A phenylalanine in a surface loop, with a proline beside it, marked the site addressed on the bacterial isochorismatase family protein YecD. The structures and outcomes described here were all computed rather than measured, so every effect on binding is a prediction.

Target sequence: MTELNASRTALVVIDLQDGILPFAGGPHSANDVVARAARLAEKFRANGSPVVMVRVGWSSDYAEALKQPVDTAPPGHALPENWWSYPAALGKQESDIEVTKRQWGAFYGTDLELQLRRRGIDTVVLCGISTNIGVESTARNAWEMGFSLILAEDACSAASAEQHNHSLKFIFPRIARIRSTDEIIAAL

Starting design, an 86-residue minibinder: NPDDNEAQDLTLSKAELIERVRRLMARLRAAIEAKLANGGGDDDPADSFAKWLLDQFAEFLDHADEIAPDTLRKMAKNLRATIRAV

The two are predicted to dock like this:
């Protein structure tokens, strides 16, 4: 188990927002992912480590969305009223850094890198929904940007266990250290 | 309609929750169809989201035995909100 340097480590929580939680098909339930992310966030704040809450969405005119032809396109949509809110169980604090992304990766078109670099962060603990989409896209970018990555696997979920497990078996071992929430908390 | 009783979701068995989600999906589908029959536009953003949501949740329910009850309750809540928007 690797000890983490709290002064250079940040937590990045991907898309734990009311509109996204129904898409936690597995293997971890929406409530378990939220509860584990909340435990991580509480421990990070207690140690003075930054906590970043990332959310995703688009304007009502869908102007920020990518519209290139693909085989499976989401429709243009007006997001429901509860899309943006954070669940109370997440325990988001005003002191948390908030990043709004418009695409899969949390670094793309946002100030996430600036927020991390100015604080001297070189290590990112990552969790959220969906493991193989926004979480993985963010992880791939962070790794190529030179961040050390730790994936809180049990604080992630995807549309299915199959999709989650594919990322855990074939992608994340090559770009991150895969740990449980308990292991990460113990290393701080 | 009993499927609108969100508080009851906490007391339903997993099998009952799955059936509730299926009934809510059928209601959403019927609402979209009724709107189209009355000359409503398929360009309405709320209808586009509803159709997408139905497609996603149908795929999830192909593996319903793997979905935890709390996720099913959140699916039901989103379906109710989407029905209201259509």
């Amino acid at each position: 188990m690797t000890e983490l340097n709290a002064s250079r480590t940040a937590l990045v929580v991907i898309d734990l927002q009311d509109g996204i939680l129904p898409f936690a098909g597995g293997p971890h339930s929406a409530n378990d992912v939220v509860a584990r992310a909340a435990r991580l966030a509480e421990k990070f704040r207690a140690n003075g480590s930054p906590v970043v809450m990332v959310r995703v969405g688009w304007s009502s005119d869908y102007a920020e969305a990518l519209k290139q032809p693909v085989d499976t396109a989401p429709p243009g949509h007006a997001l429901p009223e509860n899309w943006w809110s954070y669940p109370a169980a997440l325990g988001k604090q005003e002191s948390d850094i908030e990043v709004t992304k418009r695409q899969w990766g949390a670094f793309y078109g946002t100030d996430l890198e600036l927020q991390l670099r100015r604080r001297g962060i070189d290590t990112v603990v990552l969790c959220g929904i969906s493991t193989n989409i926004g979480v993985e896209s963010t992880a791939r970018n962070a790794w190529e940007m030179g961040f050390s990555l730790i994936l809180a696997e049990d604080a992630c979920s995807a549309a299915s266990a199959e999709q989650h497990n594919h990322s855990l078996k074939f992608i994340f071992p090559r770009i991150a250290r895969i740990r449980s929430t308990d292991e990460i908390i113990a290393a701080l | 309609n009993p499927d609108d009783n969100e508080a009851q979701d906490l007391t339903l068995s997993k099998a009952e929750l799955i059936e509730r989600v299926r009934r809510l999906m059928a209601r959403l589908r019927a609402a979209i169809e009724a709107k189209l029959a009355n000359g409503g536009g398929d360009d309405d953003p709320a209808d586009s989201f509803a159709k997408w949501l139905l497609d996603q949740f149908a795929e999830f329910l192909d593996h319903a035995d793997e979905i935890a009850p709390d996720t099913l309750r959140k699916m039901a809540k989103n379906l109710r909100a989407t029905i209201r928007a259509v």

The binder's third helix lay across target Phe23 and the loop around Pro75, while its fourth helix met target Pro22 and the stretch from Ser29 to Asn31. Each candidate carried one binder mutation and was compared with the working design, the best sequence up to that point.

The first candidate had aspartate in place of Ser48, a third-helix residue that rested against target Pro75. The mutation was predicted to weaken affinity and was not kept. No reliable complex emerged, but a carboxylate may have been poorly suited to the nonpolar proline ring.

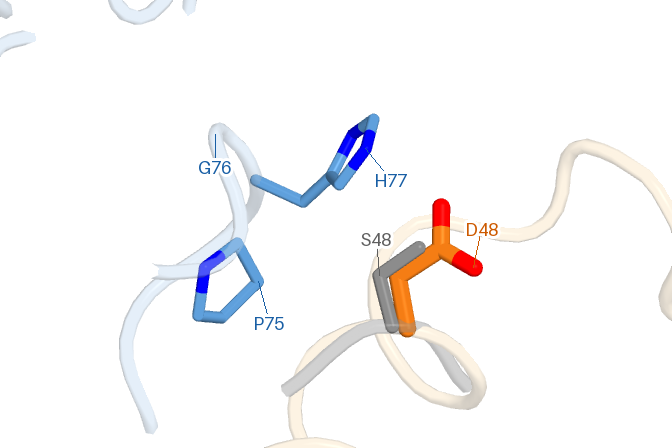
Aspartate (orange) in place of binder Ser48 (gray), with target Pro75, Gly76 and His77 in blue. Each close-up shows one of several predicted models, with close polar atoms joined by dashes; the description keeps to bonds found in a majority of the models.

One helical turn along, leucine was put in place of Trp52, which contacted target Phe23, Pro74 and Pro75. The modelled grip on the target loosened greatly, and tryptophan was retained. The variant could not be placed with confidence. Leucine, although hydrophobic, was probably too small to span the two target loops as the indole had.

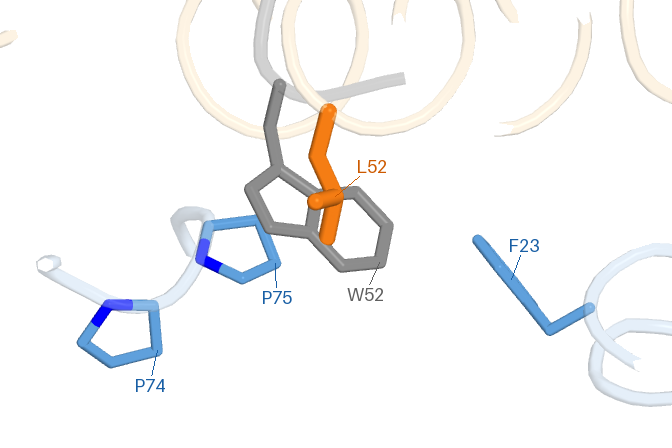
Leucine in place of binder Trp52, with target Phe23, Pro74 and Pro75.

Another third-helix candidate carried glutamine in place of Phe57, whose ring lay against target Pro22 and Phe23. Predicted binding went down sharply, so the mutation was dropped. Its contacts remained uncertain, though a polar amide was presumably a poor substitute for an aromatic ring against these nonpolar side chains.

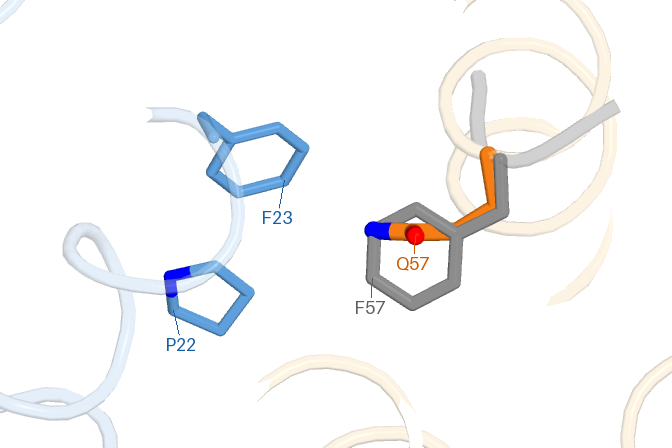
Glutamine in place of binder Phe57, with target Pro22 and Phe23.

In the fourth helix, tyrosine was introduced in place of Asn78, which touched target Pro22 and hydrogen-bonded to target Asn82. This left computed affinity about as it was, and the working design did not change. The tyrosine hydrogen-bonded to the backbone of target Gly19 and lay against Gly19, Pro22, Phe23 and Pro80. The contacts alone did not explain why this wider reach brought no gain.

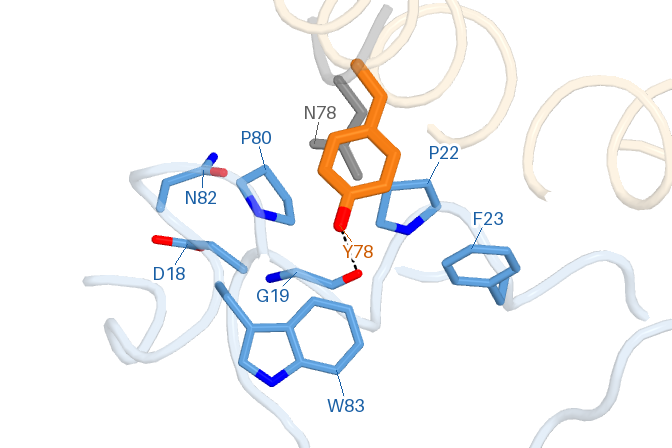
Tyrosine in place of binder Asn78, with target Asp18, Gly19, Pro22, Phe23, Pro80, Asn82 and Trp83.

Next came methionine in place of Lys74, a fourth-helix residue that ran along target Leu21, Pro22 and Ala30 and hydrogen-bonded to Asn31. The variant's predicted grip loosened, and lysine stayed. There was no dependable model of the new contacts. Methionine resembles the nonpolar stem of lysine but lacks its amino group, so loss of the bond to Asn31 was a plausible cause.

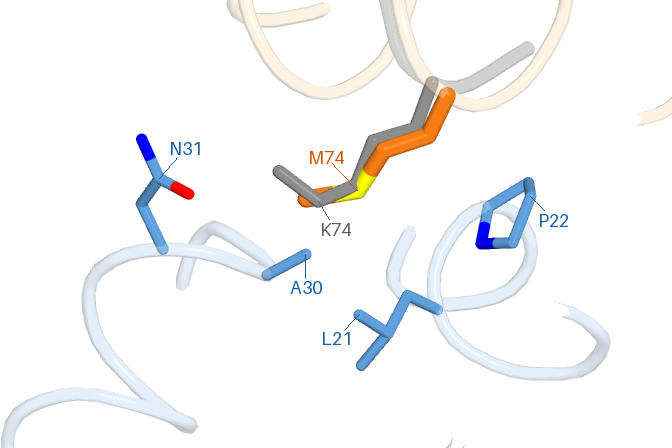
Methionine in place of binder Lys74, with target Leu21, Pro22, Ala30 and Asn31.

Near the start of the same helix, serine was tried in place of Asp70. The aspartate sat against target Asn31 and hydrogen-bonded to Ser29 and to both the side chain and backbone of Asn31. Computed binding fell steeply, and the candidate was set aside. Its position on the target was unresolved, but a short hydroxyl side chain seemed unlikely to reproduce that network.

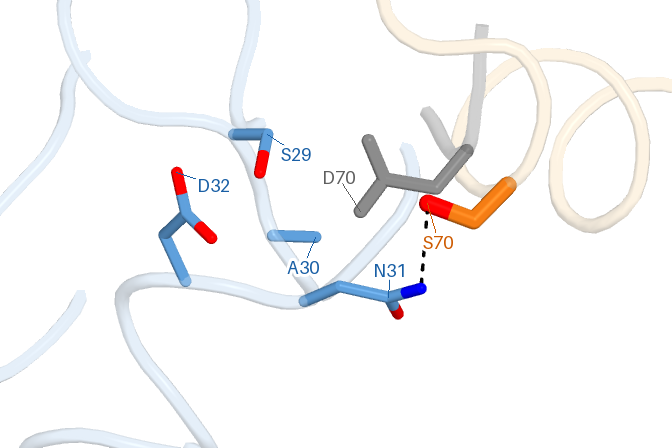
Serine in place of binder Asp70, with target Ser29, Ala30, Asn31 and Asp32.

Asparagine in place of Asp70 offered target Ser29 and Asn31 a neutral partner of nearly the same shape. It was predicted to weaken affinity greatly and was not adopted. Although no trustworthy complex was obtained, the result suggested that shape was insufficient. A target helix begins at Ala30, and the exposed backbone NH groups at such a helix end generally favor a negatively charged acceptor.

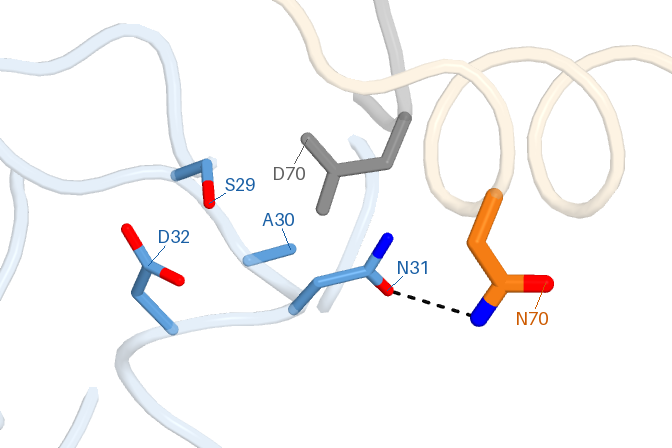
Asparagine in place of binder Asp70, with target Ser29, Ala30, Asn31 and Asp32.

Valine in place of Asp70 put a branched hydrocarbon at the position that had bonded to target Ser29 and Asn31. The modelled grip slackened severely, and aspartate was again retained. No binding arrangement could be assigned with confidence. The valine side chain cannot form hydrogen bonds and probably left these polar groups without a partner.

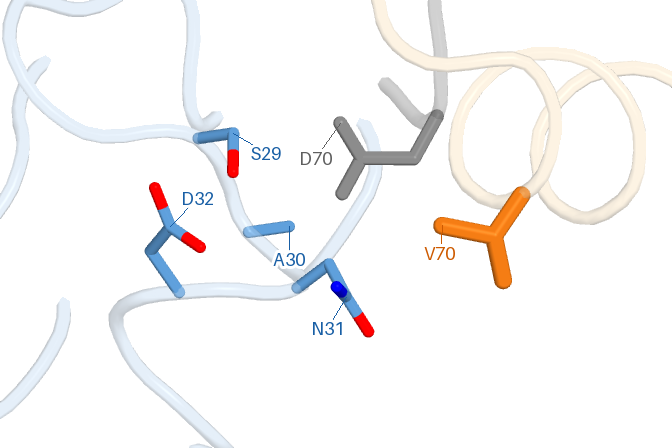
Valine in place of binder Asp70, with target Ser29, Ala30, Asn31 and Asp32.

Early in the third helix, aspartate was put in place of Pro45, which leaned on target His77 and Ala78. Predicted binding went down, and the starting sequence remained the working design. The new contacts could not be established. The mutation may have removed useful nonpolar packing, the local rigidity of proline, or both.

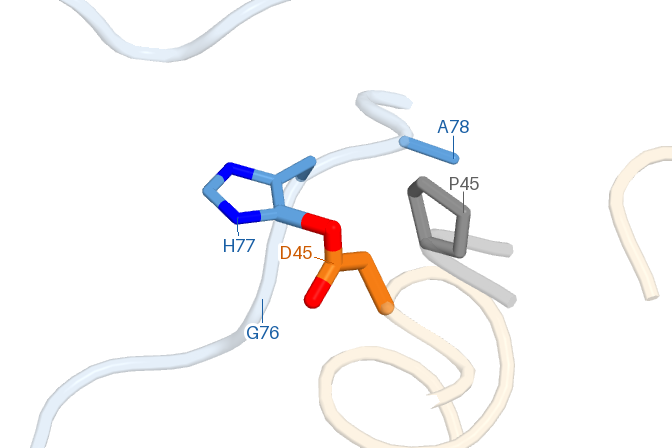
Aspartate in place of binder Pro45, with target Gly76, His77 and Ala78.

The following candidate had methionine in place of Asn78, the neighbor of target Pro22 and hydrogen-bond partner of target Asn82. Computed affinity improved greatly, and this became the working design. Methionine gave up the hydrogen bond and settled against target Gly19, Pro22 and Phe23, while binder Thr71 gained packing against target Ala24. Tyrosine had reached the same residues as methionine without benefit, so a flexible, nonpolar chain may simply have fitted this patch better than a rigid ring.

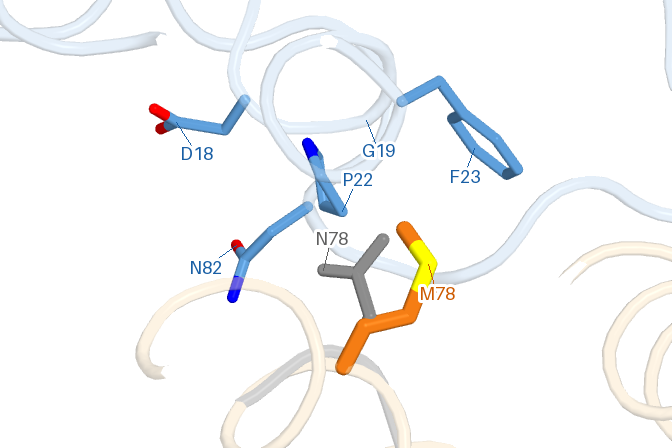
Methionine in place of binder Asn78, with target Asp18, Gly19, Pro22, Phe23 and Asn82.

With Met78 carried forward, glutamine was tried in place of Ser48, which now touched target His77. The predicted grip neither tightened nor loosened appreciably, and serine was kept. Glutamine likewise touched His77 and found no new partner. Since a larger neutral residue was tolerated, charge may have been the earlier difficulty with aspartate, although the two were tested in different backgrounds.

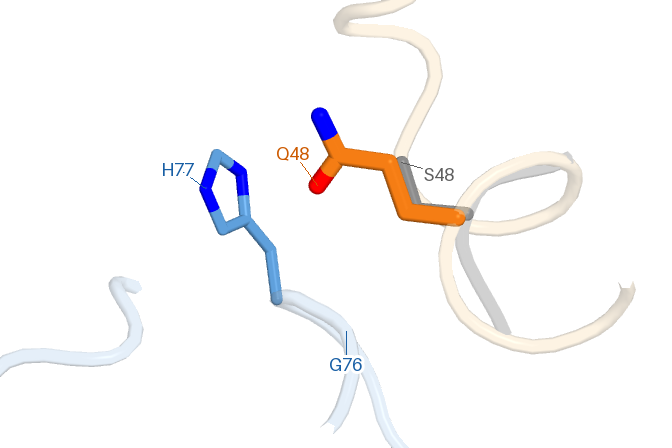
Glutamine in place of binder Ser48, with target Gly76 and His77.

Glutamate was then introduced in place of Trp52, which lay against target Phe23 and Pro75 in the working design. Modelled binding dropped sharply, and the mutation was discarded. The variant had no well-defined placement. Together with the leucine result, this suggested a need for a broad aromatic surface that neither a smaller hydrocarbon nor a charged chain supplied.

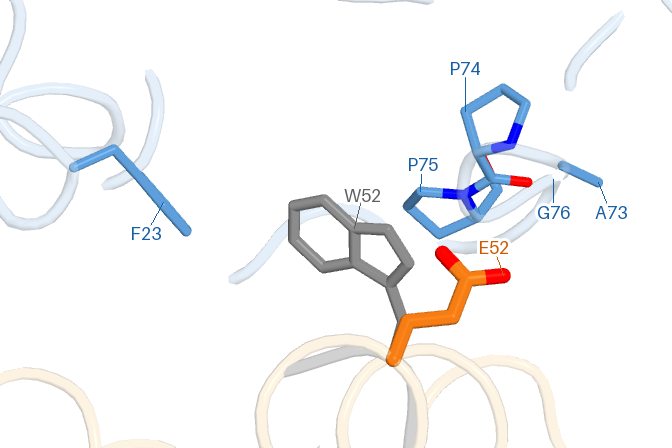
Glutamate in place of binder Trp52, overlaid on the earlier design's pose, with target Phe23, Ala73, Pro74, Pro75 and Gly76.

Glycine in place of Asp70 removed the side chain that still hydrogen-bonded to target Ser29 and Asn31. Predicted affinity weakened greatly, and the working design stood. The complex was too uncertain to interpret, but loss of those bonds was the likely cause, perhaps compounded by the tendency of glycine to destabilize helices.

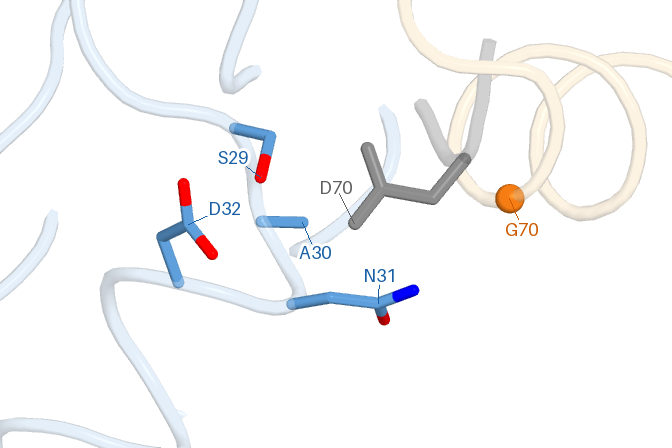
Glycine in place of binder Asp70, with target Ser29, Ala30, Asn31 and Asp32.

Glutamate in place of Asp70 preserved the carboxylate that engaged target Ser29 and Asn31, on a chain one methylene longer. The computed grip loosened greatly, and the candidate was not kept. Glutamate touched both residues and still hydrogen-bonded to Ser29, but the bonds to Asn31 were gone. Binder Phe57 also lost contact with target Pro22, and binder Thr71 lost its packing against target Ala24 and its bond to the Ala30 backbone. The extra length apparently displaced the surrounding interface, implying that reach mattered as well as charge.

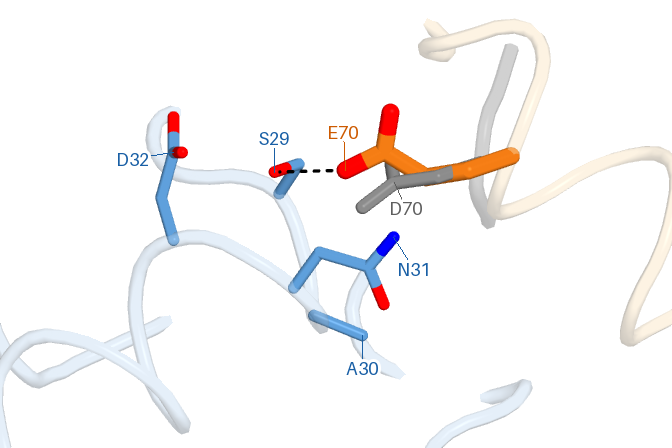
Glutamate in place of binder Asp70, with target Ser29, Ala30, Asn31 and Asp32.

In the third helix, methionine was put in place of Phe60, which contacted target Phe23, Gly25 and Ala159. Predicted binding went up, and the mutation joined the working design. Methionine kept the contacts with Phe23 and Ala159 but not Gly25. Elsewhere, binder Phe49 reached target Trp83, binder His63 met target Ser160, and binder Glu66 hydrogen-bonded to the backbone of target Ala161, while binder Ser48 parted from target His77. The more pliable side chain may have let the adjoining binder loop settle closer to the target.

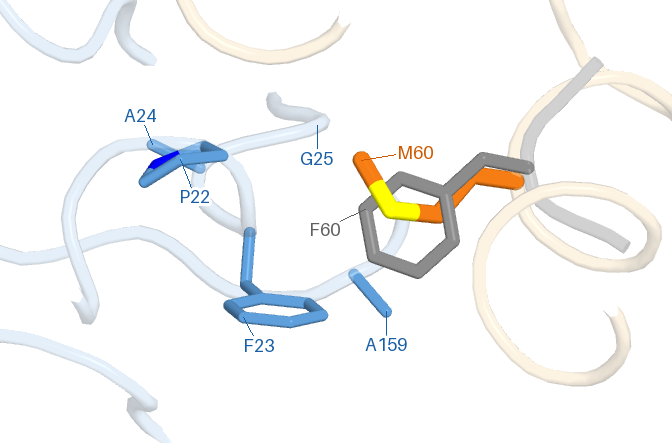
Methionine in place of binder Phe60, with target Pro22, Phe23, Ala24, Gly25 and Ala159.

The best design overall thus had methionine in place of both Phe60 and Asn78. It was predicted to bind far better than the starting design, and its interface was modelled with confidence.

Final sequence: NPDDNEAQDLTLSKAELIERVRRLMARLRAAIEAKLANGGGDDDPADSFAKWLLDQFAEMLDHADEIAPDTLRKMAKMLRATIRAV

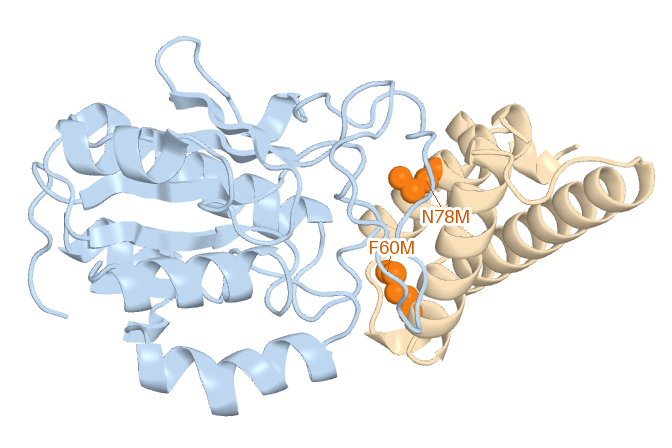
The whole final complex, with the target in pale blue, the binder in pale orange, and binder Met60 and Met78 as orange spheres.

Taken together, the predictions favored a binder that enclosed target Pro22 and Phe23 in nonpolar side chains: aromatic rings at binder positions 52 and 57, and flexible methionines at 60 and 78. Beside this patch, target Ser29 and Asn31 were best served by aspartate at binder position 70, apparently for both its charge and its length, with lysine at 74 also bonding to Asn31. At the edge of the site, proline was preferred at binder position 45, while 48 accepted either serine or glutamine. The predictions argued against aspartate at 45 or 48, smaller or polar substitutes for Trp52 and Phe57, removal of the Lys74 amino group, and every tested replacement of Asp70, however conservative.